# Side-chain changes in a nanobody against a YlxM family protein

The target was a YlxM family DNA-binding protein from Pumilibacter, or possibly one domain of it. The site was a largely helical surface, with hydrophobic side chains bordered by charged ones. No experimental measurements were used: all structures and binding effects were computational predictions.

Target sequence: MKDYTYLALMDIYGDALTEKQRDMLADYYERDYSLSEIADNFGVSRQAVHSAVKQSEESLSEFESKFKIRFFVSEIAKRLQDIKRDCNGCADAAKKVAELEEFIRSVYGTVR

Starting nanobody: QVQLVESGGGSVQAGGSLRLSCAASGNTSSILLMGWFRQGPGKEREGVASILRIGGTTYYTDSVKGRFTISQDNAKNTIYLQMNSLKPEDTAMYFCAGLVLSLGGGGSLTLSWYWGRGTQVTVSS

Predicted starting complex, target first:
Amino acid sequence: MKDYTYLALMDIYGDALTEKQRDMLADYYERDYSLSEIADNFGVSRQAVHSAVKQSEESLSEFESKFKIRFFVSEIAKRLQDIKRDCNGCADAAKKVAELEEFIRSVYGTVR
Amino acid sequence: QVQLVESGGGSVQAGGSLRLSCAASGNTSSILLMGWFRQGPGKEREGVASILRIGGTTYYTDSVKGRFTISQDNAKNTIYLQMNSLKPEDTAMYFCAGLVLSLGGGGSLTLSWYWGRGTQVTVSS
């Protein structure tokens, strides 16, 4: 029915949308309103809401396809969890930190 | 703790050109994406162009494709917007924005947008 993976994209790219787009998507995904309920709230037709939501979803998807920020942040978070799990007070903590630092550098690059 | 400062705004005739600059300061290595947004009289703020810091991938809203070019100089922590073939409908306050990755308390990752104060662009017919 609804594709709630767009919640993560809204958290990242939502400020790149207009306020009206953000408010409508928040009604749709965060408040879980029906298209008809949103249409009543915005004073527009149900089809206009459906079109606006789809257009906003396409914009979020295009941002992620081009920039992949959700993907990169997810990969960093996974590696932090791996460090926490594997470094149960062990002597390998320095090695895992170095691996995370190298991943961050490979993604973001640093200018010295 | 990122600060963004825009410059280069002004008044031009339709068909003219302007170049905007946005200098970032503070914890700039945490910036993933920078971009330009604009807000015209009586309108909502809208995205104009964005650039990914690593690799330089760009995005443009349809109304400016072919006329505007975003670029960056990462050694100076600065992005630019070259605006050509300006139209009266490009009249707006132009804001620089940056998406910043932070490591919060307890080791959590957060993403936050930071905004400049804006620079006015006025295009007369």
């Amino acid at each position: 029915m609804k594709d709630y993976t767009y919640l993560a994209l809204m958290d990242i790219y939502g400020d790149a949308l207009t306020e009206k787009q953000r408010d409508m998507l928040a009604d749709y995904y965060e408040r879980d309103y029906s298209l008809s309920e949103i249409a009543d709230n915005f004073g527009v037709s149900r089809q206009a809401v459906h079109s606006a939501v789809k257009q906003s979803e396409e914009s979020l998807s295009e941002f992620e396809s081009k920039f992949k920020i959700r993907f990169f942040v997810s990969e960093i978070a996974k590696r932090l969890q791996d460090i926490k799990r594997d470094c149960n007070g062990c002597a390998d903590a320095a090695k895992k930190v170095a691996e995370l630092e190298e991943f961050i550098r490979s993604v973001y690059g640093t200018v010295r | 703790q990122v600060q963004l400062v825009e410059s280069g705004g002004g008044s031009v005739q339709a068909g003219g050109s302007l170049r905007l600059s946005c200098a970032a300061s503070g914890n700039t290595s945490s910036i993933l994406l920078m971009g330009w947004f604009r807000q015209g009289p009586g309108k909502e703020r809208e995205g104009v162009a964005s650039i990914l810091r690593i690799g330089g991938t760009t995005y443009y809203t349809d109304s400016v494709k072919g006329r505007f070019t975003i670029s960056q100089d990462n050694a100076k922590n600065t992005i630019y917007l070259q605006m050509n073939s300006l139209k009266p409908e490009d009249t707006a306050m132009y804001f620089c924005a940056g998406l910043v990755l932070s490591l919060g308390g307890g080791g959590s990752l957060t993403l936050s947008w930071y905004w400049g104060r804006g620079t006015q662009v006025t295009v007369s017919s």

Numbering runs sequentially along each chain rather than following an antibody scheme. In the starting model, the binder's CDR1 and CDR2 loops lay against target F67, I69 and Y108, while CDR3 reached target I12 and the helix from V73 to L80. Every change below was made in the binder, and each mutant was compared with the parent, the best design up to that point.

## L to W at position 32, Y to H at 59, L to N at 109

This mutant was predicted to destabilize binding. In the parent, L32 in CDR1 touched target Y108, Y59 in CDR2 met target E62, F63 and F67, and L109 in CDR3 lay along target V73, I76, A77 and L80. The mutant could not be placed reliably. Putting polar asparagine on that hydrophobic stretch may have been costly, though no change was tested alone.

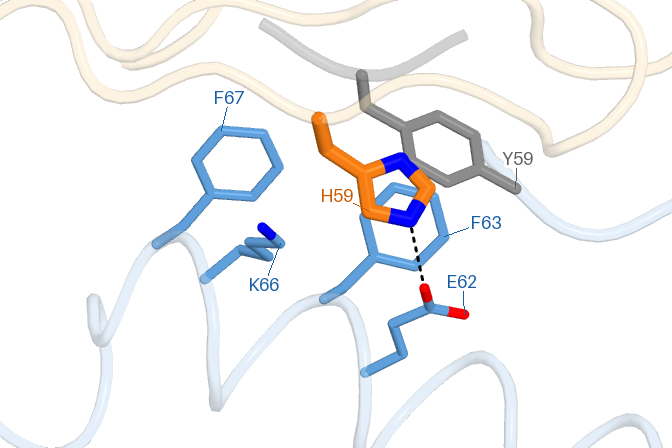
Y to H at position 59 near target E62, F63, K66 and F67, with the old side chain gray, the new one orange and target residues blue. These views use one predicted model apiece and draw its polar contacts as dashes; the text counts only contacts that most of the models share.

## L to V at position 111

With valine at this CDR3 position, predicted association was favored over the parent. Leucine had packed against target I12 and V73, whereas valine only grazed V73. Nearby, binder W113 gained contact with target A16, and binder E44 was no longer close to the like-charged target E19. The shorter side chain may have let its neighbors settle better. This mutant became the parent.

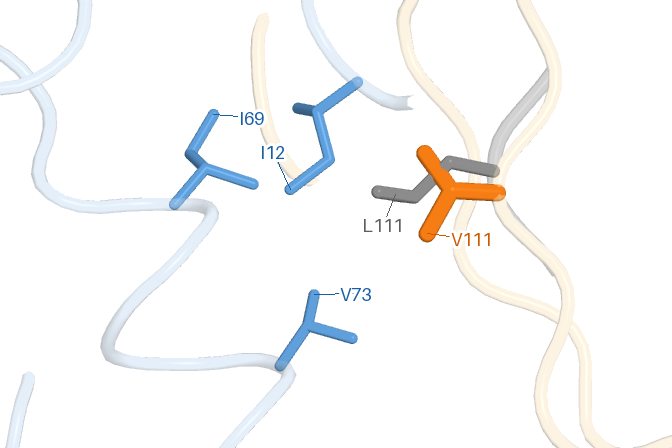
L to V at position 111, with target I12, I69 and V73.

## S to L at position 29

Predicted affinity with leucine here was similar to the parent's. Neither side chain at this CDR1 position made lasting contact with the target, and the parent was kept.

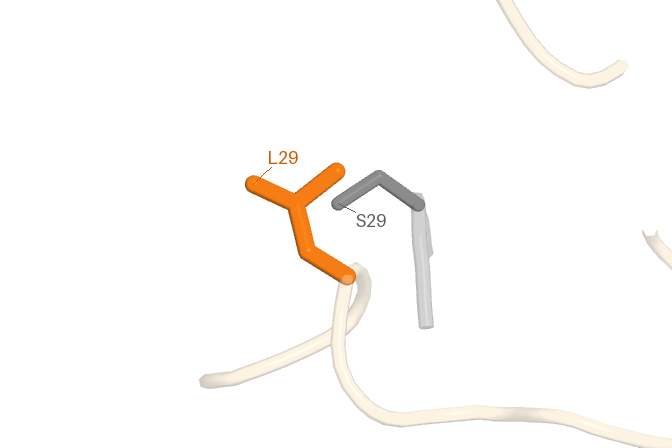
S to L at position 29, with no target residue near enough to draw.

## L to W at position 33, T to Y at 57, Y to V at 59

These changes were computed to be strongly destabilizing for binding. L33 in CDR1 had rested on target F67 and I69, T57 in CDR2 on target K66, and Y59 on both K66 and F67, along with E62 and F63. No dependable pose emerged. Enlarging two side chains while removing a ring probably spoiled the fit around target F67.

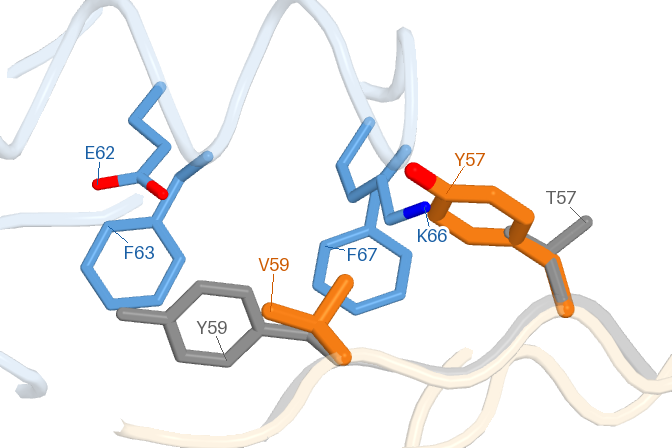
Y to V at position 59 and T to Y at 57, laid onto the parent's pose near target E62, F63, K66 and F67.

## S to A at position 50, G to T at 55, L to N at 101

Modelled association was disfavored relative to the parent. In CDR2, alanine kept serine's contact with target F67, and position 55 stayed clear of the target. In CDR3, asparagine lost leucine's light touch on target V73 and I76. The pose shifted, and binder L32, L99 and L109 lost contact with target F72, I69 and A77, respectively. A polar group may have been unwelcome beside this hydrophobic surface.

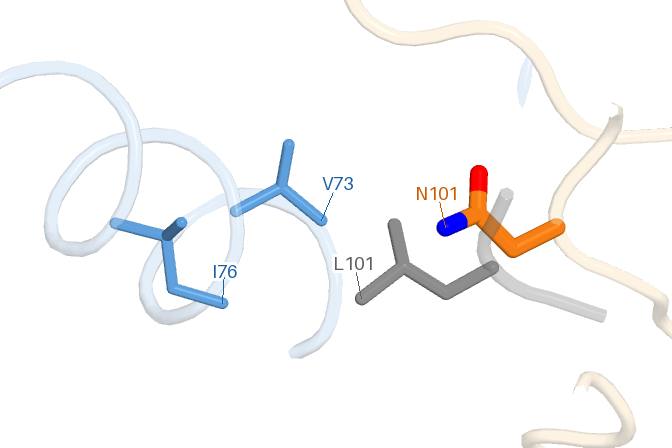
L to N at position 101, with target V73 and I76.

## Y to F at position 59

Removing the tyrosine hydroxyl gave lower predicted affinity. The ring still met target E62, F63 and F67, but no longer K66. Elsewhere, binder R45 lost a hydrogen bond to the backbone of target D15, while binder L103 gained contact with target E101. The cost may have come from these small rearrangements as much as from the hydroxyl itself.

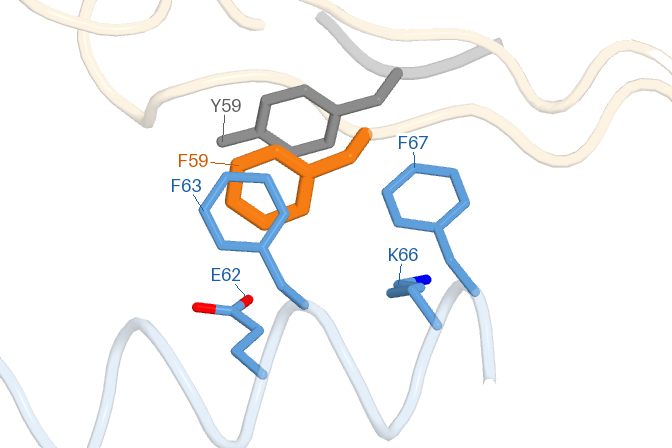
Y to F at position 59, with target E62, F63, K66 and F67.

## R to M at position 53

Methionine here was predicted to be neutral for binding. This CDR2 position held no steady contact before or after losing its positive charge, and the parent stayed the same.

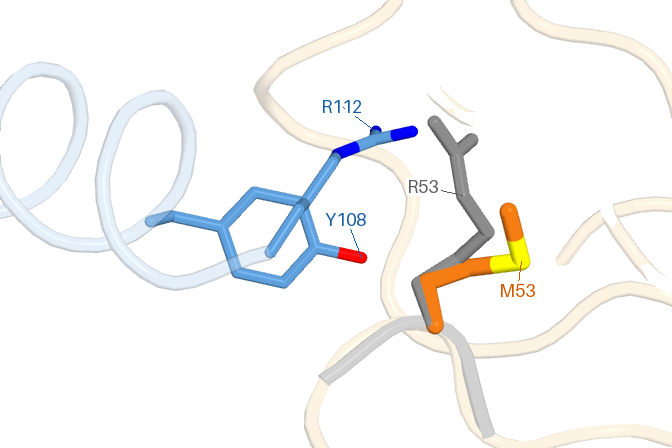
R to M at position 53, with the old binder laid onto the new pose near target Y108 and R112.

## S to L at position 29, R to M at 53, T to P at 57, G to L at 107

For this mutant, computed association was favored over the parent. L29 now packed against target E101 and I104, while M53 remained out of contact. Proline at 57 met target F67, where threonine had met K66. In CDR3, a glycine that had skimmed target L80 became a leucine reaching target V97 and K84, whose long side chain offers nonpolar surface.

The first two changes had each been neutral alone, so the gain probably involved P57, L107 or the combination. All four were carried forward.

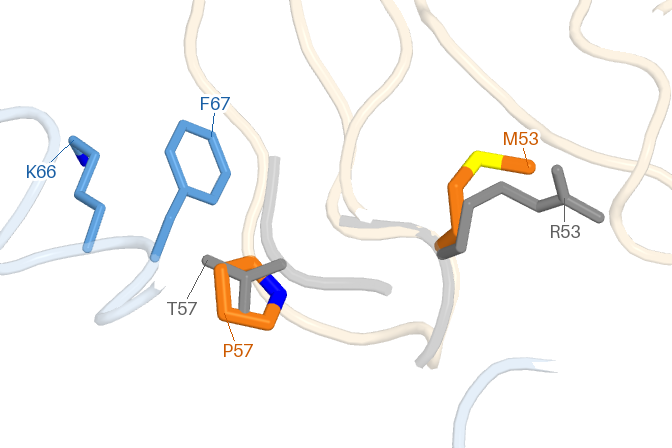
T to P at position 57 and R to M at 53, with the old binder laid onto the new pose near target K66 and F67.

## G to Y at position 26, I to L at 31, L to F at 33

These CDR1 changes lowered predicted affinity. Where glycine had brushed the target's tail, Y26 packed on target T110 and V111 and hydrogen-bonded to the backbone of target G109. However, position 31 traded its packing on target V111 for a faint touch on Y108. F33 still met target F67 and I69, but binder S50 lost F67, perhaps crowded out by the ring. Even with a further hydrogen bond, from binder W115 to target D15, the new contacts did not appear to compensate.

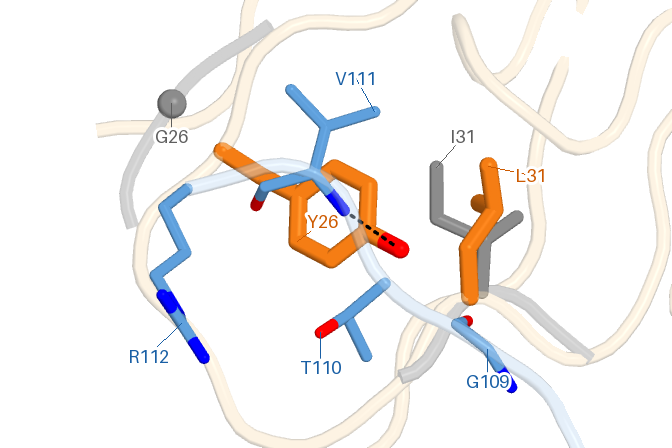
G to Y at position 26 and I to L at 31, with target G109, T110, V111 and R112.

## L to V at position 52, L to Y at 99, G to Y at 106, W to V at 113

The prediction was a large destabilization of binding, with no reliable pose. L52 in CDR2 and L99 in CDR3 had both met target I69, with L52 also on F67, while G106 had only skimmed target K84. W113 had packed on target D15 and A16 and hydrogen-bonded to the backbone of target I12. Valine offers neither tryptophan's broad ring nor its side-chain donor, one plausible cost among several.

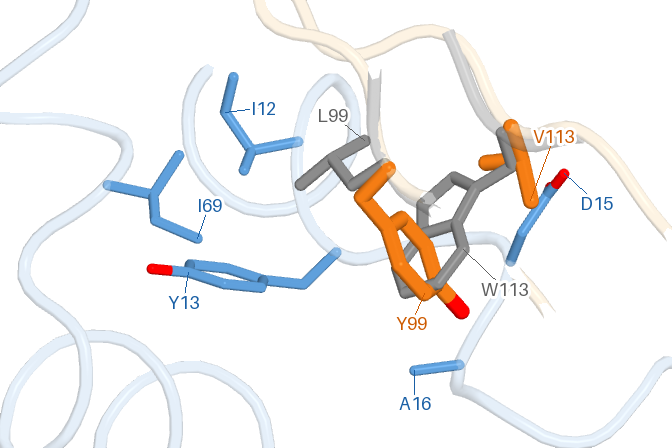
W to V at position 113 and L to Y at 99, laid onto the parent's pose near target I12, Y13, D15, A16 and I69.

## L to E at position 33, L to R at 101, V to A at 111

Predicted association was strongly disfavored. In this parent, L33 lay on target F67 and I69, L101 on target I104, and binder V111 on target I12 and V73. The mutant found no convincing placement. Burying charges is expensive, so two charged side chains facing hydrophobic surface were a likely cause, possibly compounded by the smaller alanine.

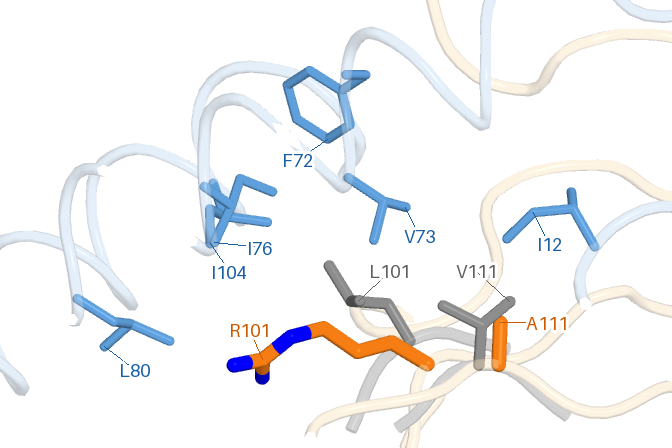
L to R at position 101 and V to A at 111, laid onto the parent's pose near target I12, F72, V73, I76, L80 and I104.

## L to V at position 52, G to L at 106, L to D at 109

Computed affinity was far lower, and the pose was uncertain. Valine shortened the side chain resting on target F67 and I69, and leucine added bulk near target K84. Aspartate replaced the leucine covering target I76, A77 and L80, a stretch that seemed poorly suited to a charge.

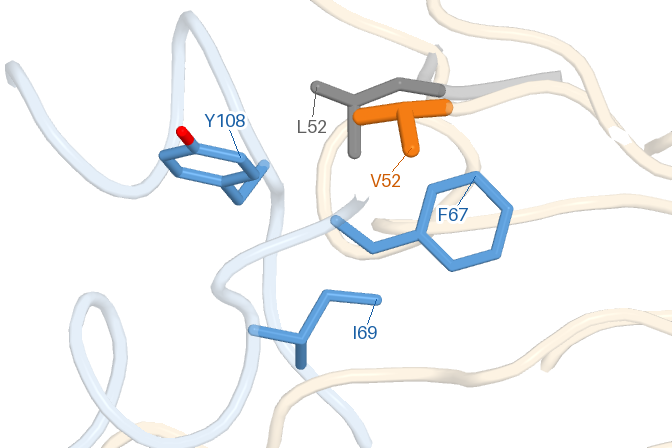
L to V at position 52, with target F67, I69 and Y108.

## L to S at position 29, L to M at 52, I to L at 54, L to G at 107

This set was predicted to destabilize binding greatly, and it gave no trustworthy pose. It removed the leucines that had reached target E101 and I104 (from 29) and K84 and V97 (from 107). It also reshaped the CDR2 side chains on target F67 and I69 (52) and target V107 and Y108 (54). Lost hydrophobic coverage was a reasonable explanation, though the individual effects could not be separated.

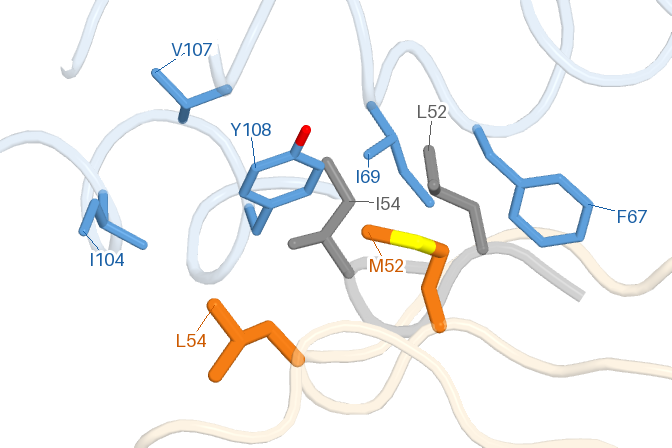
L to M at position 52 and I to L at 54, with target F67, I69, I104, V107 and Y108.

## S to K at position 30, I to Y at 31, V to I at 111

Modelled association was heavily disfavored. S30 had hydrogen-bonded to the backbone of target G109, and I31 had packed on target V111; their larger replacements made no steady contact. At binder position 111, isoleucine only grazed target I12, where valine had met both I12 and V73. The pose shifted, and binder E44 gained a hydrogen bond to target T18, apparently too little to offset CDR1's loosened hold on the tail.

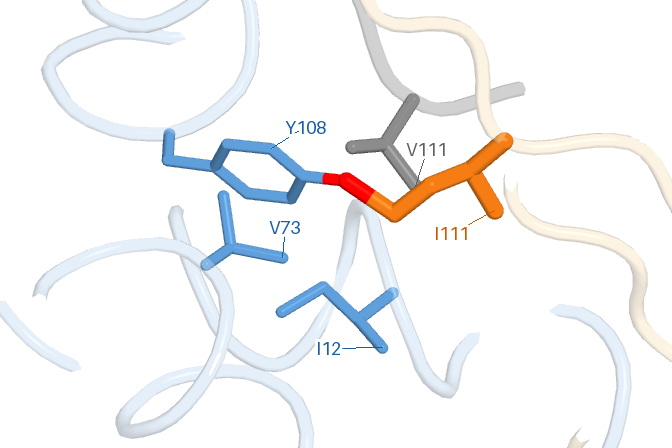
V to I at position 111, with target I12, V73 and Y108.

## I to L at position 54, L to I at 103, G to D at 106

Predicted affinity was higher than the parent's. L54 kept the contacts with target V107 and Y108. In CDR3, I103 kept target L80 but let go of E101, and D106, like glycine, only brushed target K84. Binder W115 lost contact with target D15, and binder E44 again lay near the like-charged target E19. These contacts did not explain the gain, although aspartate may have felt some attraction to the lysine. All three changes were carried forward.

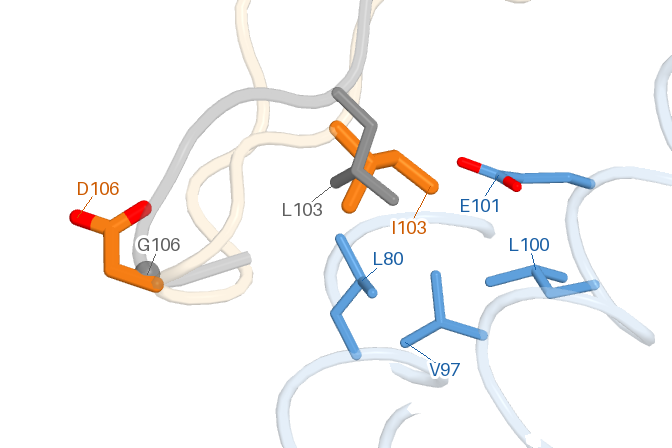
L to I at position 103 and G to D at 106, with target L80, V97, L100 and E101.

## L to H at position 29, I to M at 31, Y to H at 59

These changes were computed to destabilize binding. H59 preserved tyrosine's contacts, but H29 lost target E101 and I104, M31 lost target V111, and binder L54 slipped off target V107. The pattern suggested weaker packing around the target's last helix and tail.

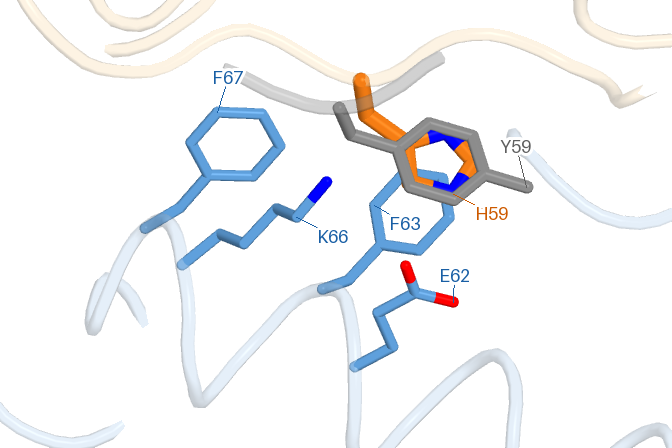
Y to H at position 59, with target E62, F63, K66 and F67.

## G to T at position 26, L to E at 54, L to W at 109

Predicted association was markedly disfavored. Threonine lost the backbone hydrogen bond between G26 and target R112. E54 left target V107 and Y108 for G109, perhaps because its charge suited them poorly. W109 retained target V73, A77 and L80 but missed I76. Binder L107 gained target L80, while binder L29 lost target I104.

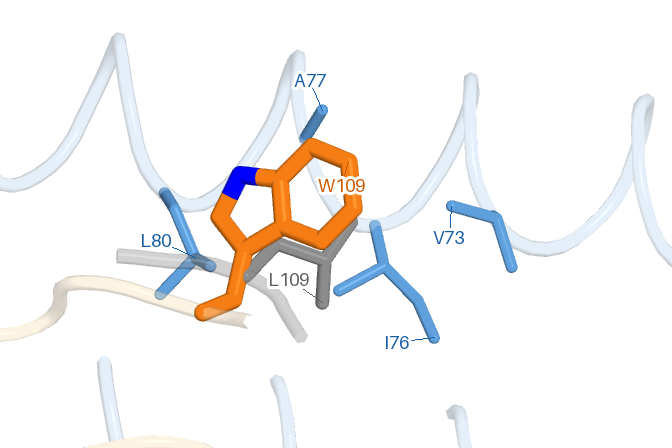
L to W at position 109, with target V73, I76, A77 and L80.

## Y to F at position 59, in the current parent

This time phenylalanine gave a predicted affinity similar to the parent's. It kept target E62, F63, K66 and F67, and binder L29 gained contact with target R105. The hydroxyl's value therefore seemed to depend on the surrounding design. Tyrosine was retained.

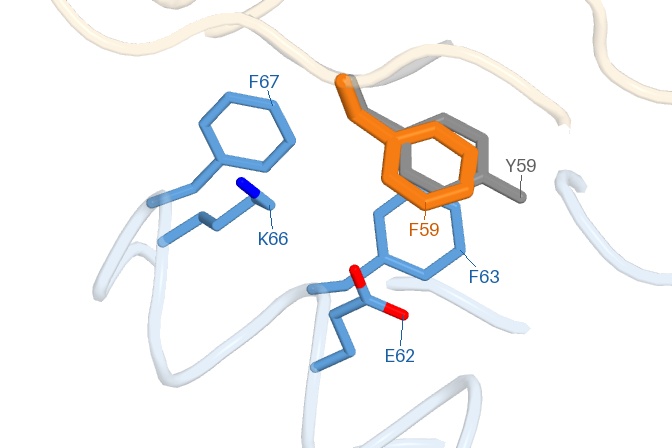
Y to F at position 59, with target E62, F63, K66 and F67.

## What the predictions favored

The best design carried S to L at position 29, R to M at 53, I to L at 54, T to P at 57, L to I at 103, G to D at 106, G to L at 107 and L to V at 111. It was predicted to bind far better than the start, with moderate confidence in the modelled interface.

Final nanobody: QVQLVESGGGSVQAGGSLRLSCAASGNTLSILLMGWFRQGPGKEREGVASILMLGGPTYYTDSVKGRFTISQDNAKNTIYLQMNSLKPEDTAMYFCAGLVLSIGGDLSLTVSWYWGRGTQVTVSS

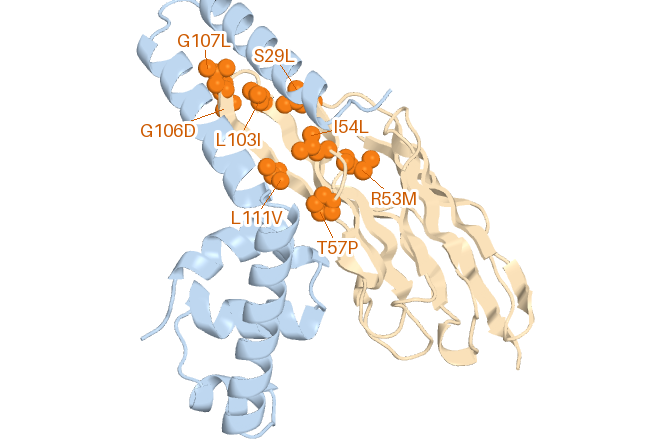
The final complex, with the target pale blue, the binder pale orange and the changed side chains as orange spheres.

The predictions favored broad hydrophobic coverage by medium-sized side chains. Binder L32, L33, L52 and L99 gathered around target F67 and I69, joined at F67 by P57 and an aromatic ring at 59, where tyrosine was the safer choice. Binder L29 and L54 covered target I104, V107 and Y108. In CDR3, I103, L107 and L109 covered target V73 to L80, K84 and V97, and valine was preferred to leucine at 111.

At the edges, the favored design kept binder G26, S30 and W113 hydrogen-bonded to the target backbone, and I31 against the target's tail. The predictions argued against charged or polar replacements at binder positions 33, 54, 101 and 109, and against bulkier rings at 31 to 33, although those changes were tested only in combinations.